Designing a nanobody against DsrE

A phenylalanine at the end of a helix was the landmark of this site on the sulfur reduction protein DsrE from Gammaproteobacteria. All structures and binding outcomes described here came from computational prediction, and none was measured.

The target sequence, possibly a single domain of the protein, was: MTISNTKKDILVFAISDHAEAMRVAAGLTIFGHRVSCIFVDRHIEENAETIENAELLELCEIEPLSILDDANMQQIDQVQFRAELDKSNHILTI

The starting nanobody was: QVQLQESGGGLVQAGGSLRLSCAVSGSIGIILAYGWYRQAPGKQREFVASINFFGETKYRDSVKGRFTISRDNAKNTVYLQMNSLKPEDTAVYYCNAWIGEGNDIFNFRAYWGQGTQVTVSS

Structure prediction before any mutation:
């Protein structure tokens, strides 16, 4: 991703690499973009890397969202999912 | 190697002002954001202020209106102007910078200064 002078609204879909998705979401937020991070395929893997990166998300005040019923995340329904898509002008799938 | 050097701390009476500076030097990639944090004895380090790449600022509620973060991108320096100081502002103040390699903002690290003491007397 090239450096941009334009602030963006970015949606990060966390599909295959949860730890990387969290790290990317944190970096984009620290940089200054508006970021949503949605977990779509499974519950978050709990390992040292995802725990560390979950702490980064908390520091960045990013609330991770999931279409799944996960006790550690805010669950969103189809209407809320559509709303997150509509807010976004860039989508990253990780 | 990246280094952060803080300056401007000291002893001041309540109601007074101080200006902290933090210069980033070394092999610097892209600076994503600067921040100021503080830690009083026996307490956890707490967020004070930040400025992101686009120049947008955030402040801890207890310092809003009294503290101002700013930066000089040409000098890789962040500042904290502290006005109307109170004894509860007494702490070691730390700057940090989130820095990525080149154009890769996803390969980033936080770098911290050594801290500068601010003491506000009654």
């Amino acid at each position: 991703m090239t450096i941009s002078n334009t602030k963006k609204d970015i949606l990060v879909f966390a599909i295959s690499d949860h730890a990387e998705a969290m790290r990317v979401a944190a970096g984009l937020t620290i940089f200054g973009h508006r970021v949503s991070c949605i977990f779509v395929d499974r519950h978050i893997e709990e390992n040292a890397e995802t725990i560390e990166n979950a702490e980064l998300l908390e520091l960045c005040e990013i609330e991770p969202l999931s279409i799944l019923d996960d006790a550690n995340m805010q669950q969103i329904d189809q209407v809320q999912f559509r709303a997150e898509l509509d807010k976004s002008n860039h989508i990253l799938t990780i | 190697q990246v280094q952060l050097q803080e300056s401007g701390g000291g002893l001041v009476q309540a109601g007074g002002s101080l200006r902290l500076s933090c210069a980033v030097s070394g092999s610097i990639g892209i600076i994503l954001a600067y921040g100021w944090y503080r830690q009083a004895p026996g307490k956890q380090r707490e967020f004070v202020a930040s400025i992101n790449f686009f120049g947008e600022t955030k402040y801890r509620d207890s310092v809003k209106g009294r503290f101002t973060i700013s930066r000089d991108n040409a000098k890789n320096t962040v500042y904290l102007q502290m006005n109307s100081l109170k004894p509860e502002d007494t702490a070691v103040y730390y700057c940090n910078a989130w820095i990525g390699e080149g154009n890769d903002i996803f390969n980033f690290r936080a770098y911290w200064g050594q801290g500068t003491q601010v003491t506000v007397s009654s």

Numbering runs sequentially along each chain, without an antibody scheme. That phenylalanine, target F31, met all three binder CDR loops at the start, while CDR3 also lay along the target helix from R23 to I30. Each round made swaps in the current lead and was compared with it. Swapped residues are always the binder's, and the partners they contact are the target's.

Round 1 made F106M in CDR3, where the phenylalanine packed against target M1, V24 and L28 and hydrogen-bonded to R23 through its backbone. The variant ranked level with the starting design, which stayed. No reliable pose emerged to show what methionine did.

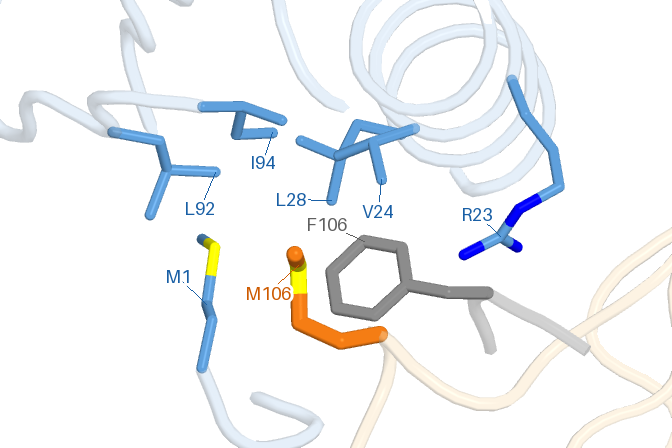
F106M near target M1, R23, V24 and L28, with the old side chain gray, the new one orange and target residues blue. These views use one predicted model apiece and draw its polar contacts as dashes; the text goes by what most predictions agree on, which may be fewer bonds.

Round 2 paired F106Y, at that same hydrophobic patch, with E56Q in CDR2, where glutamate formed a salt bridge with target K7. It scored below the lead. The pose was uncertain, though losing the charge pair or bringing a hydroxyl into a nonpolar patch could have been costly.

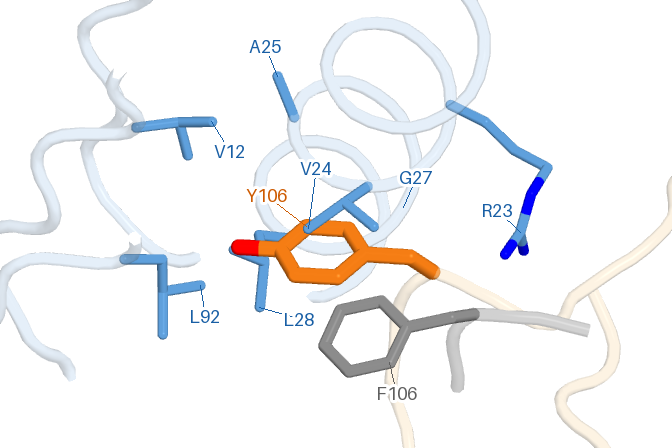
F106Y laid onto the earlier design's pose, near target R23, V24 and L28.

Round 3 combined L32N in CDR1 with R109Y in CDR3. The leucine touched target I30 and F31, and the arginine had no steady partner. This design ranked far better and became the current lead. The pose shifted: N32 kept F31, Y109 lay against target R23, binder W98 gained target A26 and G27, and binder N103 formed a backbone hydrogen bond with target I3. Removing a positive charge near R23 may have helped, but neither swap was tested alone.

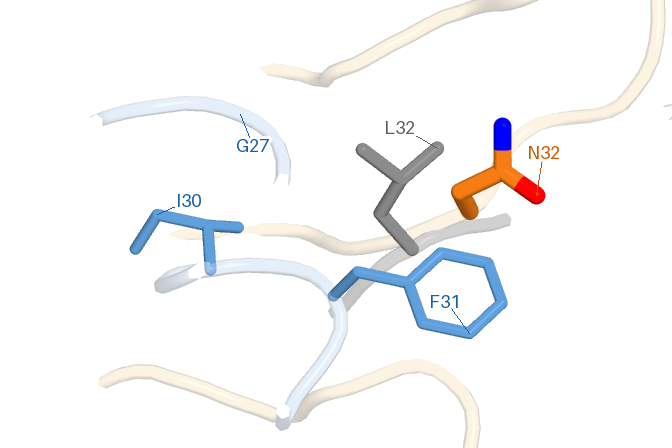
L32N beside target G27, I30 and F31.

Round 4 tried N103P and I105S in CDR3. N103 touched target T2 and bonded to I3, while I105 packed on the first residues of the target and on L28 and L92. The pair ranked worse. P103 met F31 but lost the backbone bond, and S105 held no steady contact, probably being too short and polar to replace isoleucine.

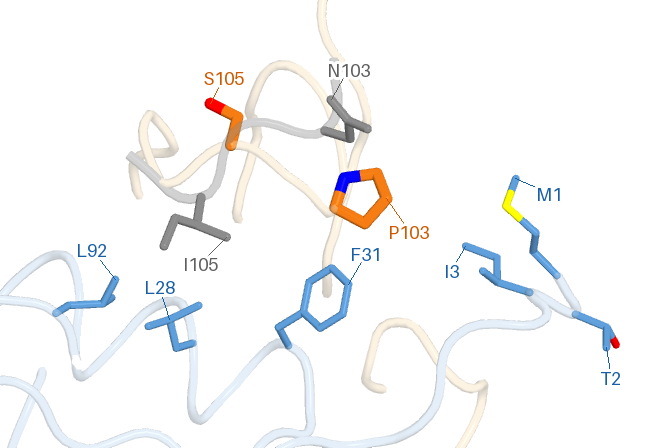
I105S and N103P near target M1, T2, I3, L28 and F31.

Round 5 brought A33L in CDR1 and G102A in CDR3, where the old residues rested on target I30 and grazed I3, respectively. The result scored below the lead. L33 still met I30 and A102 had no steady partner, but the pose moved and binder W98 lost target A26. Added bulk may have displaced the binder.

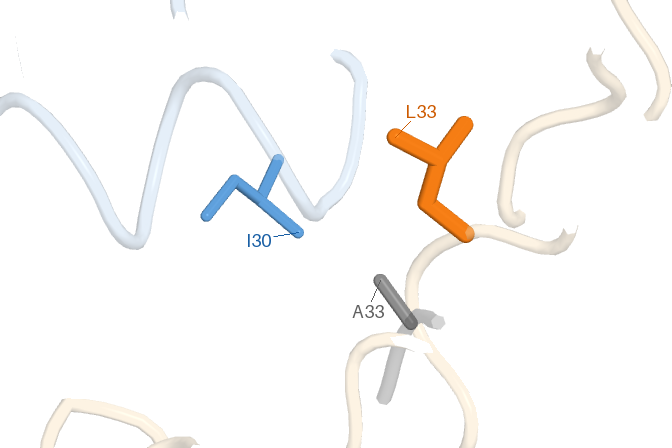
A33L beside target I30.

Round 6 made A110P, at a CDR3 alanine that only brushed target L56. It ranked better and was carried forward. Proline packed on both R23 and L56, and binder W98 also reached R23, although binder W112 lost L56. The ring likely filled spare room while stiffening the loop.

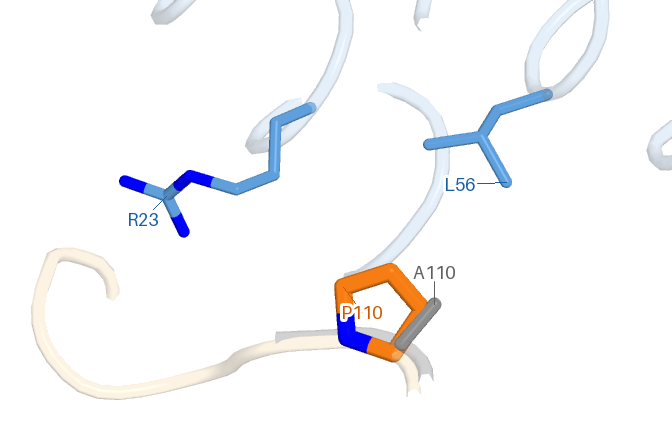
A110P with target R23 and L56.

Round 7 tested N52L and I105L. In CDR2, N52 lay against target F31 and G32, while I105 touched I3, L28 and L92. The design scored far below the lead. L52 moved to I30, and L105 met M1, L28 and F31. Binder F53 lost its backbone bond to target F31, and binder F54 left target T6 and K7, suggesting that CDR2 had been unseated.

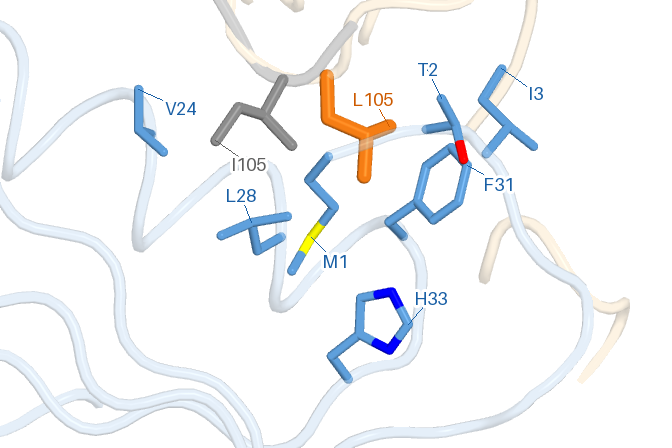
I105L among target M1, I3, L28 and F31.

Round 8 made E101L at a CDR3 position with no steady partner. The ranking was essentially unchanged, and the lead stayed. Leucine found no partner either, so this side chain probably mattered little to the interface.

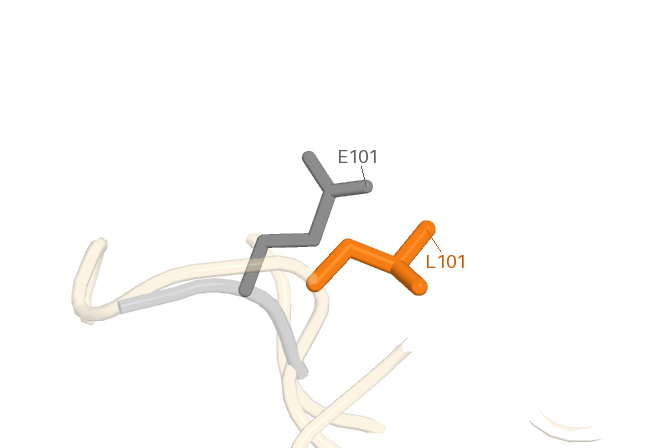
E101L, with no target residue close enough to draw.

Round 9 combined S50R, N103D, D104W and I105K. S50 in CDR2 touched target I30, N103 held T2 and I3, D104 was free, and I105 packed on I3, L28 and L92. The variant scored on a par with the lead and was not kept. R50 retained I30 and W104 reached target H90, but D103 lost its contacts and K105 only grazed L28. Gains and losses may have cancelled.

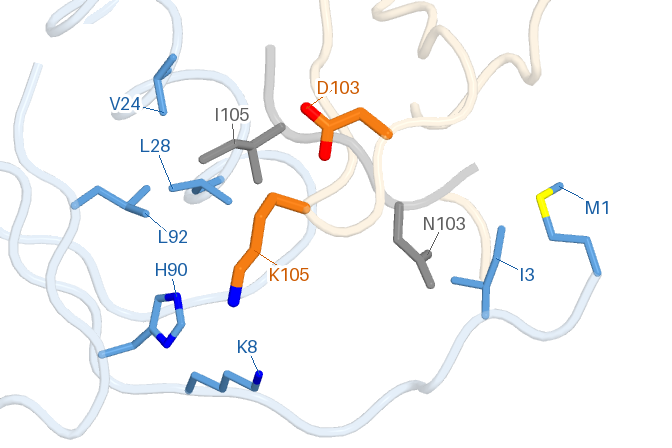
I105K and N103D near target M1, I3, L28 and L92.

Round 10 changed that serine beside target I30 on its own, with S50I. It ranked worse. Isoleucine still touched I30, while binder W98 lost target R23. The same loss occurred in round 9, so the contacts did not explain the drop.

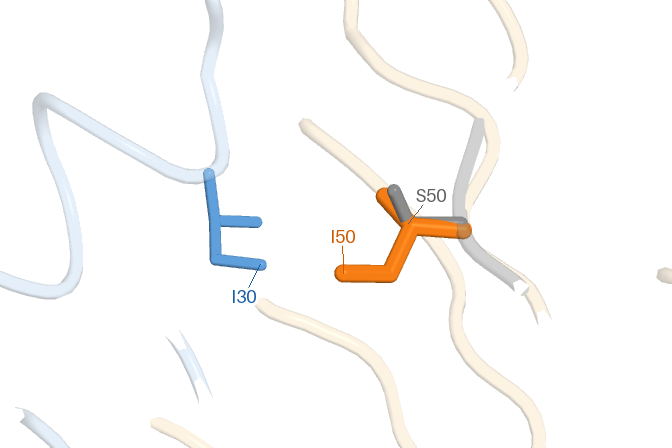
S50I beside target I30.

Round 11 made Y34W, S50I, F53Q and F108Y. Y34 in CDR1 skimmed target I30 and S50 packed on it. F53 lay on F31 and bonded to its backbone, while F108 in CDR3 touched I3 and F31 and made a backbone bond to R23. The set ranked far worse. Y108 added a hydrogen bond to G27, but W34 and I50 lost I30, Q53 lost the backbone bond, and binder F54 left target T6 and K7. A loosened CDR2 was a plausible cause.

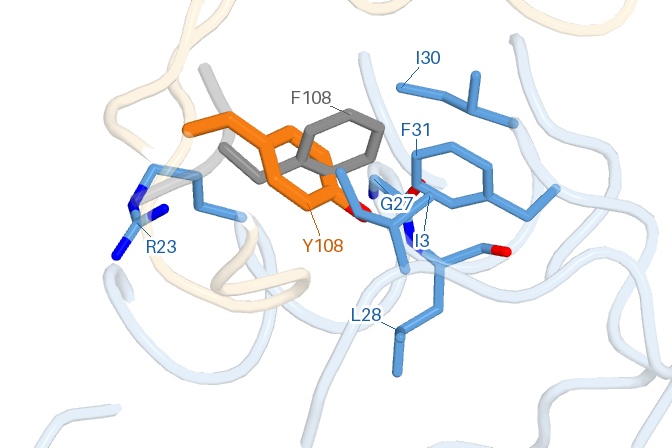
F108Y near target I3, R23, G27 and F31.

Round 12 tried N52H, F54N, F106I and Y109I. N52 touched target F31 and G32, F54 spanned N5 to K7 as well as F31 and G32, F106 met V24 and I94, and Y109 lay on R23. It scored far below the lead. I106 kept V24, I109 kept R23 and H52 bonded to the F31 backbone, but N54 had no steady contact and binder F53 lost its backbone bond. Removing the broad ring at 54 probably contributed.

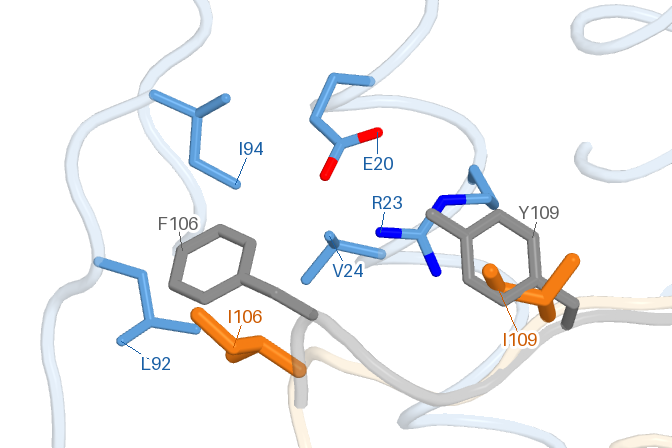
F106I and Y109I near target R23, V24 and I94.

Round 13 combined F53S, W98T, I105L and Y109K. F53 held target F31, W98 covered R23, A26, G27, I30 and L56, I105 met I3, L28 and L92, and Y109 touched R23. The variant ranked far worse. No dependable pose was found, but stripping these aromatic rings presumably removed much of the packing surface.

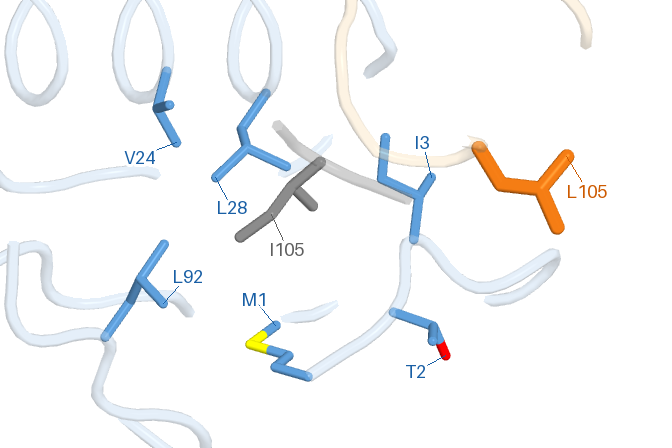
I105L laid onto the earlier design's pose, near target I3, L28 and L92.

Round 14 made N32P and Y109N, at residues resting on target F31 and R23, respectively. The score fell far below the lead's. With the pose unresolved, a distorted CDR1 backbone and lost cover over R23 both remained possible reasons.

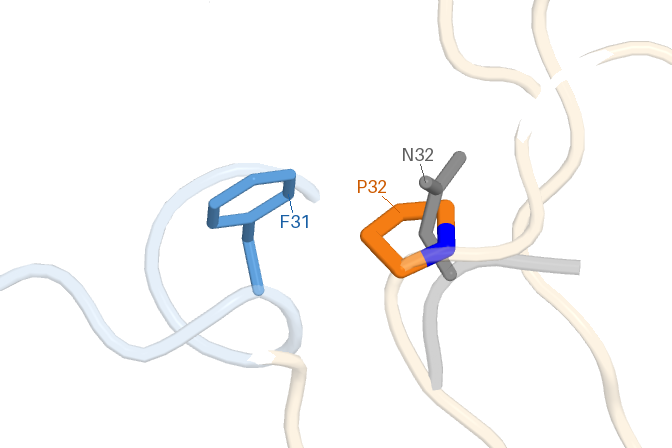
N32P beside target F31.

Round 15 tested A33G, F54Y, N103R and F108P. A33 touched target I30, F54 bridged the N5 to K7 loop and F31, N103 held T2 and I3, and F108 met I3, F31 and R23. It ranked about even, leaving the lead in place. G33 only grazed I30 and R103 lost its partners. However, Y54 kept most of the old packing and bonded to the T6 backbone, and P108 kept the R23 bond while meeting V24 and G27. Tyrosine seemed a workable ring at 54.

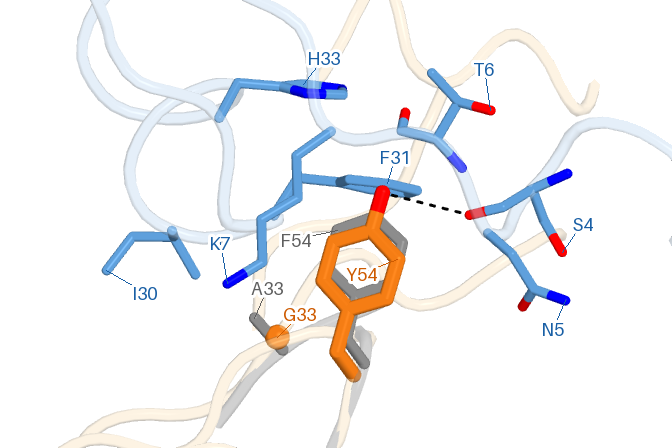
F54Y and A33G near target N5, T6, K7, I30 and F31.

Round 16 paired F54L, at the same ring between target loop and helix, with D104Y, at a residue lacking steady contact. It ranked worse. L54 retained only N5, Y104 just brushed M1 and T2, and binder N52 stopped packing on target F31 and G32. Like asparagine, leucine apparently could not span what an aromatic ring did.

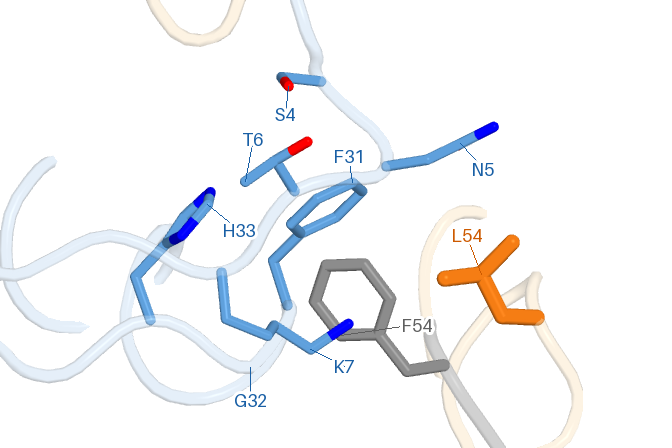
F54L near target N5, T6, K7, F31 and G32.

Round 17 made Y34M, I105Y, F106M and N107D. Y34 skimmed target I30, I105 touched I3, L28 and L92, F106 met V24 and I94, and N107 was free. The design scored above the lead and replaced it. Y105 packed on M1, T2, I3, L28, F31 and H33, and hydrogen-bonded to H33 and the backbones of M1 and S4. M106 added E20 and a backbone bond to R23, which D107 grazed, while M34 had no steady partner. Tyrosine's mix of ring and hydroxyl looked well suited here, though its effect was not isolated.

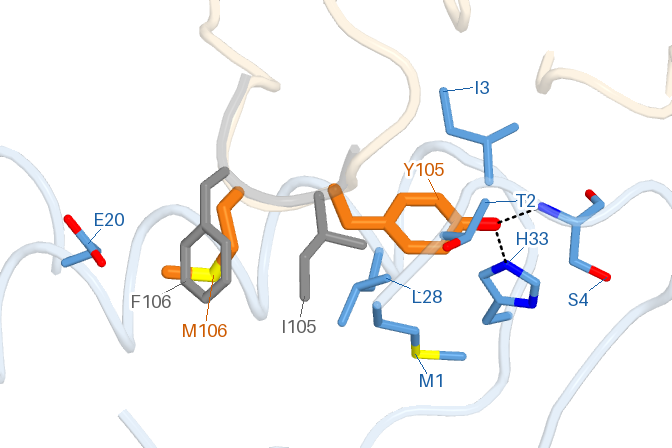
I105Y and F106M among target M1, I3, S4, E20, L28 and H33.

Round 18 tried Y105P and M106L, replacing the tyrosine in that network and the methionine on target E20, V24 and I94. The pair ranked worse. P105 touched only M1, L106 kept V24 and the R23 bond, and binder F53 lost its backbone bond to target F31. The shorter side chains likely left the site underfilled.

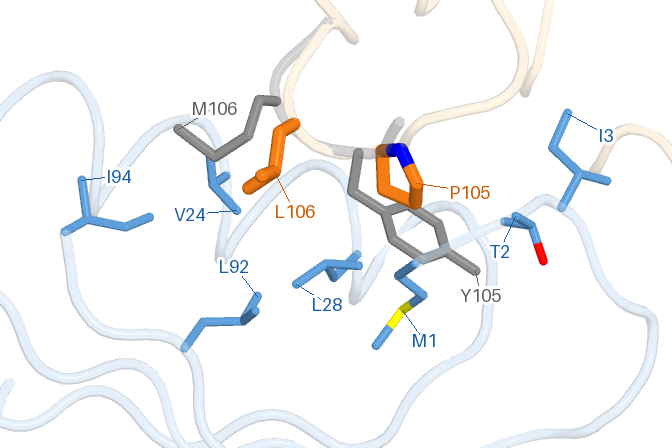
Y105P and M106L near target M1, I3, V24, L28 and I94.

The best design was that of round 17, carrying L32N, Y34M, I105Y, F106M, N107D, R109Y and A110P. It ranked far better than the start and had a confidently predicted interface.

Its sequence was: QVQLQESGGGLVQAGGSLRLSCAVSGSIGIINAMGWYRQAPGKQREFVASINFFGETKYRDSVKGRFTISRDNAKNTVYLQMNSLKPEDTAVYYCNAWIGEGNDYMDFYPYWGQGTQVTVSS

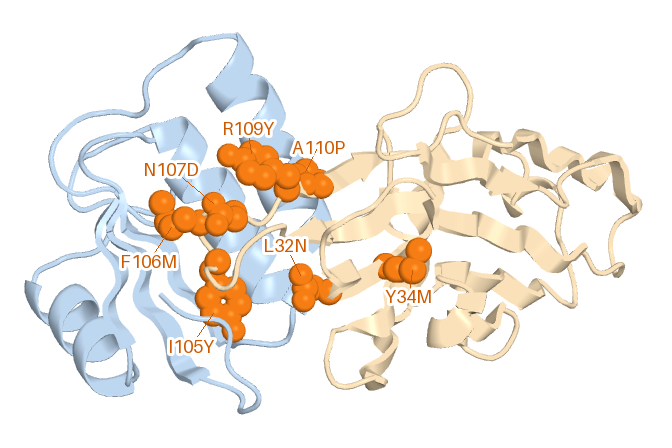
The final complex, with the target pale blue, the binder pale orange and side chains that differ from the start as orange spheres.

Overall, the predictions favored a binder that surrounded target F31 and covered the helix back to R23. In CDR2, that meant N52, F53 with its backbone bond to F31, an aromatic ring at 54, and E56 opposite target K7. In CDR3, it meant W98 across the helix, tyrosine at 105 against the target's N terminus and H33, a hydrophobic side chain such as methionine at 106 by target V24, and Y109 and P110 against R23. Only P110 was shown to help alone. The predictions disfavored isoleucine at 50 and, within combined swaps, bulk at 33 or 52, proline at 32, serine or proline at 105, and loss of the rings at 53, 54, 98 or 109.